The target is a LexA family protein from Lacticaseibacillus: MRMLTPKQWRDRYIKILTLIDQSLDYQGCPPTLDSMGDKLHLSKSSVQVALVHMRRNGLVNWDRNAPRSLWVTEKGVSLYEEALHD

The starting antibody Fv, with its heavy chain (HC) and light chain (LC) each numbered sequentially: VH: QVQLVQSGAEVKKPGSSVKVSCKASGGSIEYHPVSWVRQAPGQGLEYLGYIVAAIDFIRYNQKFKGRVTITADKSTSTAYMELSSLRSEDTAVYYCARDGPDKRLSTPFGYWGQGTMVTVSS VL: DVVMTQSPLSLPVTLGQPASISCRSSQSLVNVYGNNLLYWFQQRPGQSPRRLIYKASNRDSGVPDRFSGSGSGTDFTLKISRVEAEDVGVYYCMQTRHFPPTFGQGTKLEIK

Computed backbone of the complex, before any changes:
Amino acid sequence: MRMLTPKQWRDRYIKILTLIDQSLDYQGCPPTLDSMGDKLHLSKSSVQVALVHMRRNGLVNWDRNAPRSLWVTEKGVSLYEEALHD
Amino acid sequence: QVQLVQSGAEVKKPGSSVKVSCKASGGSIEYHPVSWVRQAPGQGLEYLGYIVAAIDFIRYNQKFKGRVTITADKSTSTAYMELSSLRSEDTAVYYCARDGPDKRLSTPFGYWGQGTMVTVSS
Amino acid sequence: DVVMTQSPLSLPVTLGQPASISCRSSQSLVNVYGNNLLYWFQQRPGQSPRRLIYKASNRDSGVPDRFSGSGSGTDFTLKISRVEAEDVGVYYCMQTRHFPPTFGQGTKLEIK
């Protein structure tokens, strides 16, 4: 399938970070893969691919033994803040 | 600085609807949750729901499900709350609030609008 | 919904003296990261609420350091080390751990 451009990947990252942030702030836990897929109009596998890519780039992390443990790293926060400016 | 400016006071009859606007200046609402709360005269605060415009995410307090509609217009940085089937007990000051600060991590209710008095009387 | 109970509901305080407001939640407010999703707001007469403290103990920018928050789980406290005339108003705790966000009843602080 078609590869996303760097800008399209950045836009997807920002939306995923937005979903995580609002869920942590208003529900006290990270969103599920299914809920992220539903809200972003992406398949569960596409969300998983994006999350793995984000983890490799140091933007998010999780504990494989804790299924609701997804969190945003300091680097991920910095990317999110850059998106809020301009 | 981020400022939230709400529409003016309204007097409504029971059974009608009201739509309150909340316009952001000095920042945007696109990626930040915008919440709506209300405060009946002499009473505490009650949560209605929130919207995150960038991802079309809306969540309502179940108490108001079916009567409250929250929307946003990204191009004008304006959020809206509409409450239908108004009753006298809906008389309150309605506030919008956006997550803040407008920098690094933002958290709930960082910036507040000035409030909109909605009076429901027969 | 999570019930937030504040004590006292009325708090007359002499200028320059400390004040302490208690907030208790019906459920734990700790999230999976160990953060307490508990917030404190001040509402001066005739004004919108203003956030003072986020995540139980973090003071917002521009909030005087005489305000401090503490507590964990279900029991939280807002302290004012030396009350000033400008501190008159109603103080609310609020939680976001369990949707919907819910507020305490408010504590009216008055100068006596």

Every structure and effect on binding described here comes from computation, not experiment.

What do HC R59K, K103R and R104H do to the starting design?

Prediction: Predicted affinity is about the same, and the starting design remains the running best. HC K59 loses arginine's hydrogen bond to target Q27, HC H104 loses the packing and backbone hydrogen bond with target E81, and HC 103 hardly engages either way. LC P101 gains packing against target Y26. The lost contacts seem dispensable or compensated.

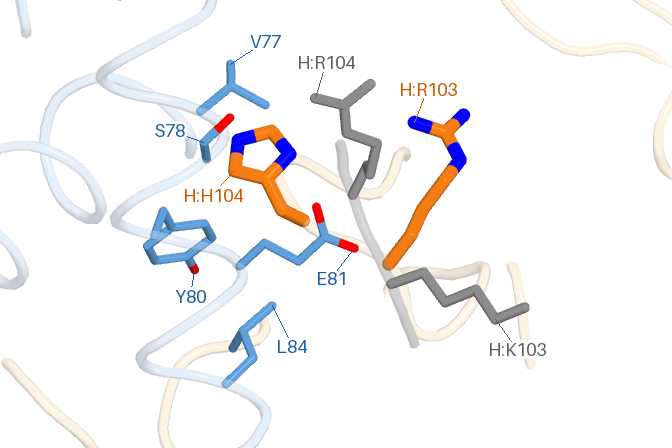
HC R104H and K103R near target V77, E81 and L84, with old side chains gray, new ones orange and target residues blue. The close-ups each come from a single predicted structure, whose polar contacts are dashed; some don't hold up in repeat predictions, and the text doesn't count them.

How does a variant with HC P33N and Y50V fare?

Prediction: It is predicted to bind more weakly and is set aside. HC P33 and Y50 both pack against target Y26, and the HC tyrosine also hydrogen-bonds to target Q22. Asparagine only grazes these residues, valine falls short, and HC D99 loses its hydrogen bond to target Y26. Loosening the enclosure around that aromatic ring is a likely cause.

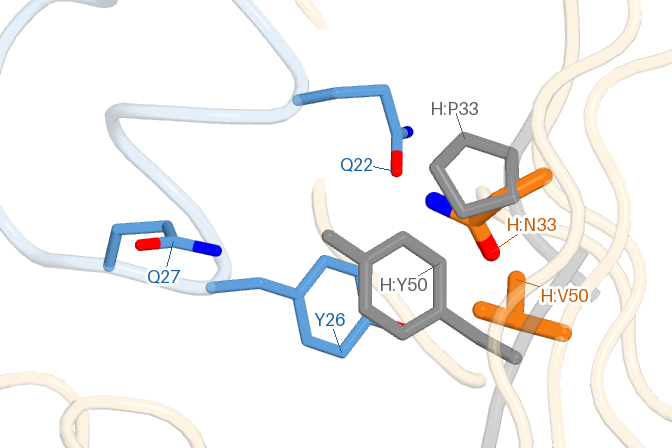
HC Y50V and P33N beside target Q22, Y26 and Q27.

What happens when HC S106Y is paired with LC T96H?

Prediction: The variant is expected to be a far weaker binder and is dropped. In the running best, HC S106 lies at the edge of target D21 and D25, while LC T96 hydrogen-bonds to the backbone of target D25. Rings may crowd these small residues' sites, but the variant cannot be placed reliably, so its contacts are unknown.

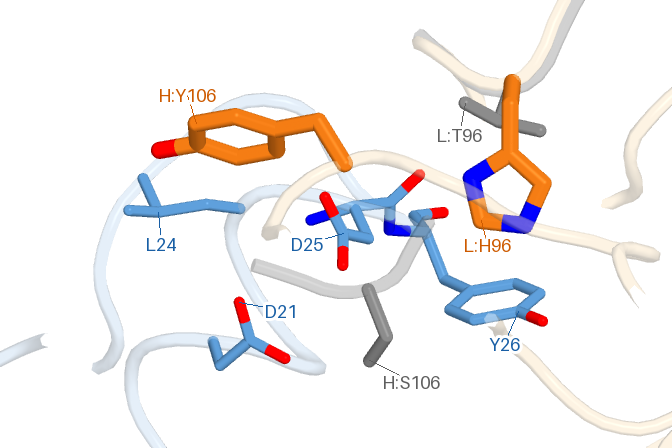
LC T96H and HC S106Y, overlaid on the earlier design's pose, near target D21, D25 and Y26.

What is the effect of HC H32Y with LC N31D?

Prediction: This variant is predicted to bind more tightly and becomes the running best. HC Y32 packs against target L84 as histidine does, and LC D31 keeps asparagine's contact with target G28. The neighboring LC V32 gains a backbone-to-backbone hydrogen bond with target G28. That suggests a better-seated loop, although neither replacement can be credited alone.

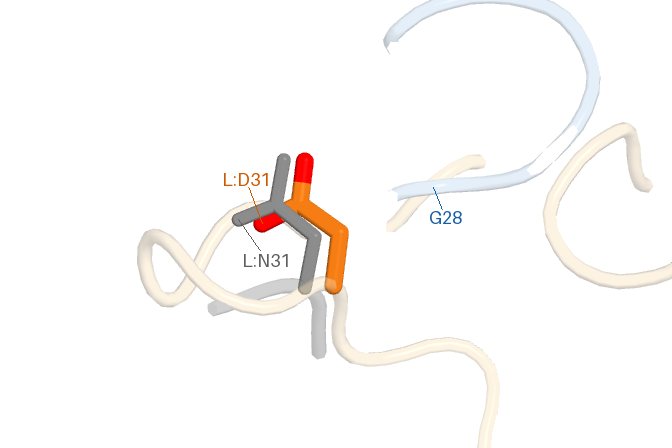
LC N31D next to target G28.

How do HC I55V and L105G change binding?

Prediction: Predicted affinity is higher, and both replacements are carried forward. HC V55 covers target K15, T18 and L19 just as the larger isoleucine does. Glycine gives up HC L105's packing against target D21, V77 and Y80 and its backbone hydrogen bond to target E81. HC S35 also loses a hydrogen bond to target Y26. These contacts do not explain the gain.

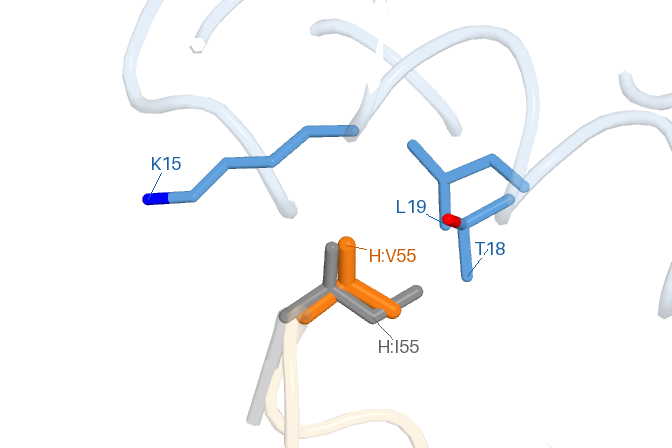
HC I55V with target K15, T18 and L19.

What follows from combining HC R104K and T107G with LC T96F?

Prediction: Predicted affinity is much lower, so the running best stands. There, HC R104 forms salt bridges with target E74 and E81, HC T107 brushes target D25, and LC T96 bonds to that aspartate's backbone. No dependable arrangement emerges for the variant. Lysine may not reproduce arginine's network, and phenylalanine at LC 96, like histidine earlier, trades a small hydroxyl side chain for a ring.

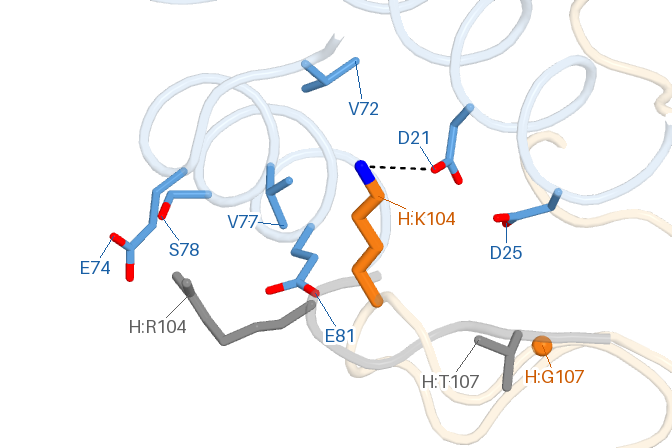
HC R104K and T107G near target D25, E74 and E81.

How does a variant carrying HC Y31W and S35R compare?

Prediction: It is predicted to bind far more weakly and is not kept. HC Y31 rests on target I14 and L84, with a backbone hydrogen bond to target Y80, while HC S35 sits just beside target Y26. The enlarged side chains may not fit, though the variant's position is too uncertain to show this.

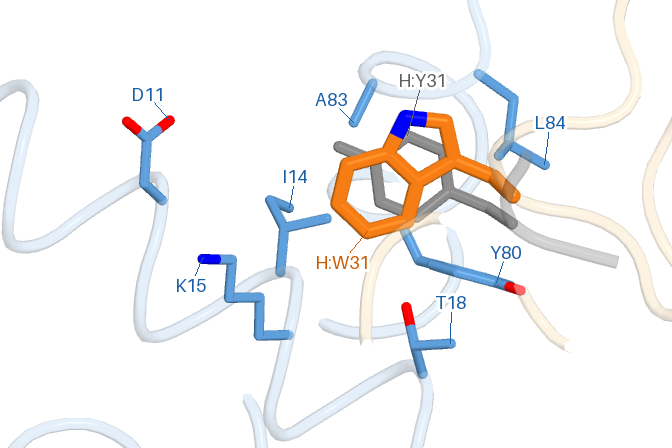
HC Y31W among target I14, Y80 and L84.

What about HC Y31F, V52T and A54Y together?

Prediction: Predicted affinity is essentially unchanged, and the running best stays. HC F31 keeps target L84 but loses I14 and Y80. HC T52 swaps packing for a hydrogen bond to target Q22, while HC Y50 loses its own. Unlike alanine, HC Y54 bonds to target D11 and packs against I14 and K15. Gains and losses appear to cancel.

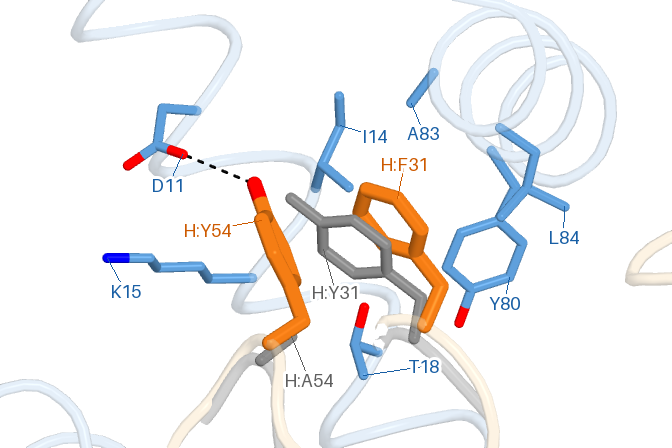
HC Y31F and A54Y near target D11, I14, K15 and L84.

Where do HC F57P and P108A plus LC F99L leave the design?

Prediction: The result is expected to be a weaker binder and is discarded. Proline gives up HC F57's packing against target Q22 and K39, and HC A108 retains target Y26 but not D25. LC L99 gains packing against target Y26 and Q27, and LC K55 forms a salt bridge with target D25, apparently too little to compensate.

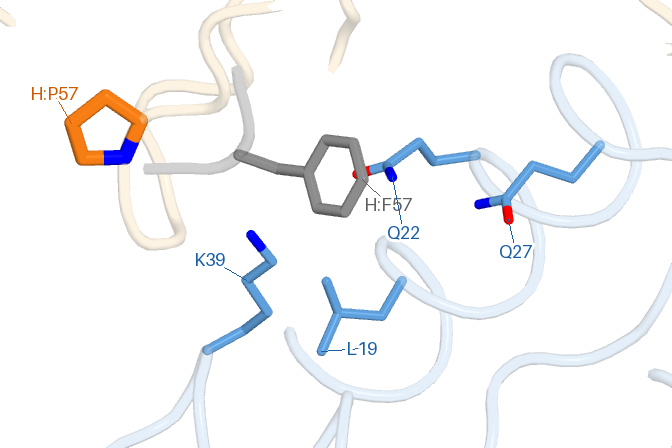
HC F57P beside target L19, Q22 and K39.

What comes of HC P108I with LC Y33I?

Prediction: Predicted affinity is lower, and neither replacement is kept. HC I108 preserves proline's packing against target D25 and Y26. LC I33 still meets target W71 but lacks tyrosine's contact with target L24 and hydrogen bond to the L70 backbone. Those losses plausibly contribute, as may a broken salt bridge between HC R104 and target E74.

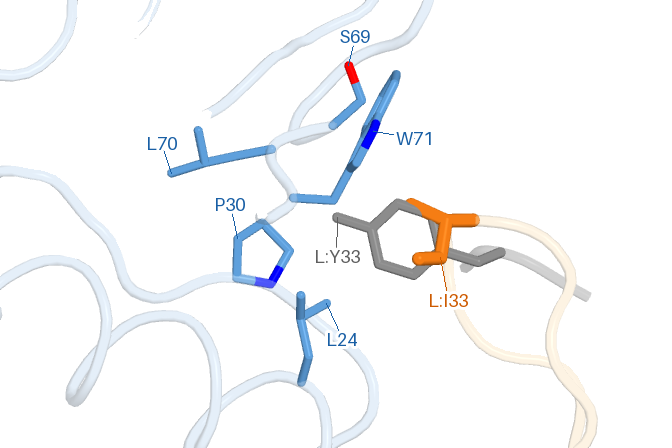
LC Y33I with target L24, L70 and W71.

How does the design respond to HC V55A and S106F?

Prediction: The variant is predicted to bind much more weakly and is left behind. Its placement is unreliable, so any explanation is tentative. Alanine may cover target K15, T18 and L19 less well than HC V55, and phenylalanine puts a nonpolar ring where HC S106 skims the charged target D25.

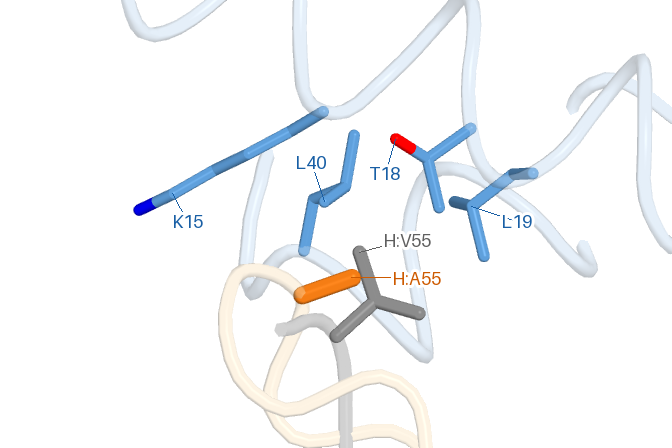
HC V55A near target K15, T18, L19 and L40.

What do HC V55D and F109V bring?

Prediction: This variant is expected to be a weaker binder, leaving the running best in place. HC D55 keeps contact with target K15 and L19 and exchanges packing for a hydrogen bond at T18. HC V109 scarcely reaches target Y26, against which phenylalanine packs. The cost could come from that lost aromatic contact or from placing a charge on a partly nonpolar patch.

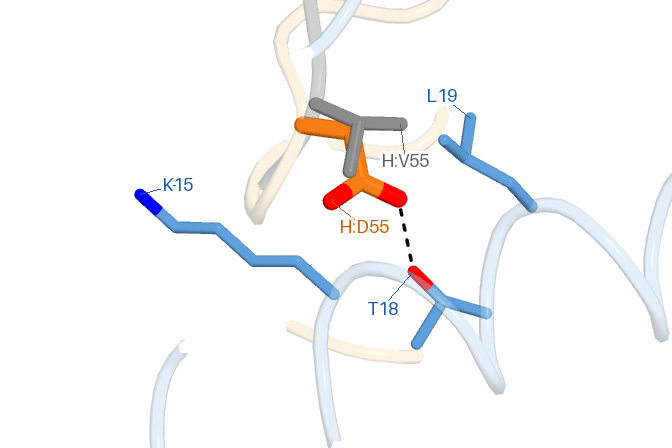
HC V55D against target K15, T18 and L19.

What is the outcome of HC P108R with LC L37K?

Prediction: Predicted affinity is far lower, and the pair is rejected. HC P108 lies against target D25 and Y26, with LC L37 on the fringe of target L24, D25 and G28. Positive charges might seem to suit the aspartate, yet no trustworthy complex results. There may be too little room for such long side chains.

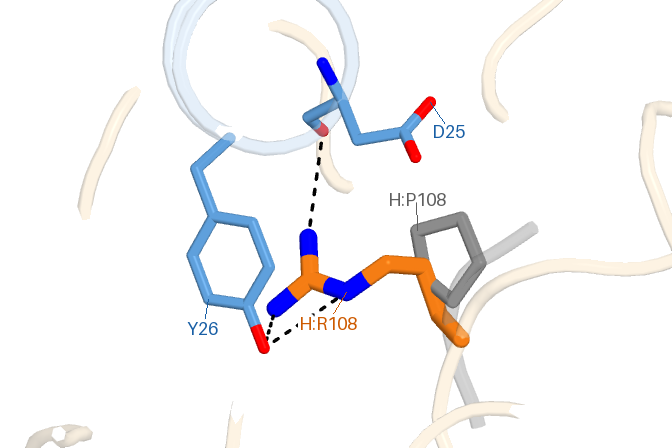
HC P108R beside target D25 and Y26.

How does HC Y31W fare alongside LC D31Y?

Prediction: The variant is expected to be a much weaker binder and is not adopted. HC Y31 packs against target I14 and L84, and LC D31 against target G28, but their replacements cannot be located with confidence. Both variants containing HC W31 fare badly, which casts suspicion on tryptophan without isolating it.

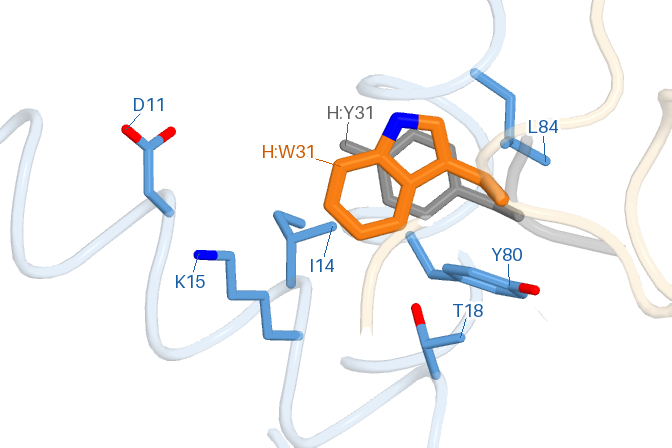
HC Y31W near target I14, T18, Y80 and L84.

What results from HC P33A, F57D and S106T?

Prediction: This variant is predicted to bind more tightly and becomes the running best. HC A33 maintains proline's packing against target Y26. Where HC F57 packs against target Q22 and K39, aspartate contacts L19 and forms a salt bridge with K39. HC T106 turns serine's marginal contact into hydrogen bonds with target D21 and D25 and packing against L84. The new polar pairings probably help, though their separate shares are unknown.

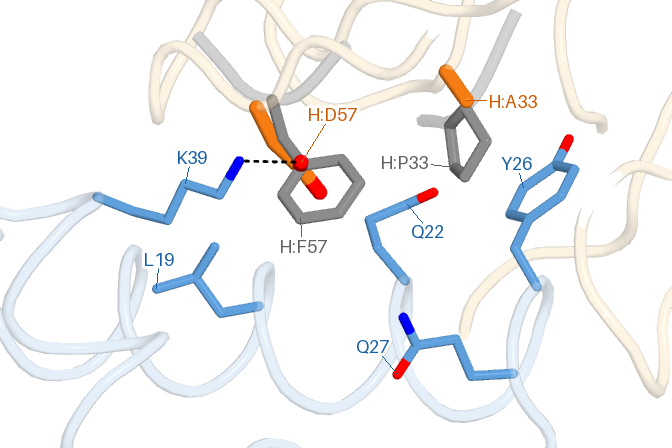
HC F57D and P33A with target L19, Q22, Y26 and K39.

That variant is the best overall and is predicted to bind far more tightly than the start. It carries HC H32Y, P33A, I55V, F57D, L105G and S106T, plus LC N31D: VH: QVQLVQSGAEVKKPGSSVKVSCKASGGSIEYYAVSWVRQAPGQGLEYLGYIVAAVDDIRYNQKFKGRVTITADKSTSTAYMELSSLRSEDTAVYYCARDGPDKRGTTPFGYWGQGTMVTVSS VL: DVVMTQSPLSLPVTLGQPASISCRSSQSLVDVYGNNLLYWFQQRPGQSPRRLIYKASNRDSGVPDRFSGSGSGTDFTLKISRVEAEDVGVYYCMQTRHFPPTFGQGTKLEIK

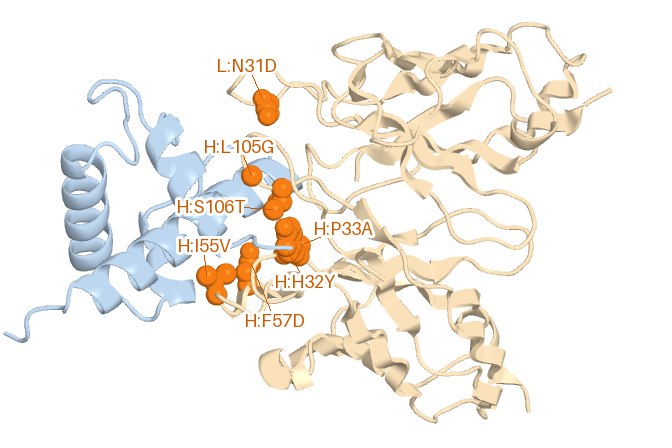
The whole final complex, with the target pale blue, the binder pale orange and side chains that differ from the start as orange spheres.

For this target, the predictions favor a snug, largely nonpolar enclosure of target Y26: aromatics at HC 50 and 109, compact residues at HC 33 and 108, and a hydrogen bond from HC D99. Around target D21 and D25, they favor small hydroxyl side chains, with threonine at HC 106 and LC 96. LC Y33 supplies a ring for target L24 and W71 and a hydrogen bond to the L70 backbone, while LC V32 pairs with the backbone of target G28.

Farther out, the favored design has valine at HC 55 against target K15, T18 and L19, and tyrosines at HC 31 and 32 against target I14, A83 and L84. Its charges complement the target's: HC D57 meets target K39, HC R104 meets target E74, and HC R98 meets target D86.

The predictions disfavor rings at HC 106 or LC 96, tryptophan at HC 31, long basic side chains introduced close to target D25 and Y26, and the loss of aromatics at HC 50, HC 109 or LC 33. Because every variant combines replacements, each of these preferences remains an inference.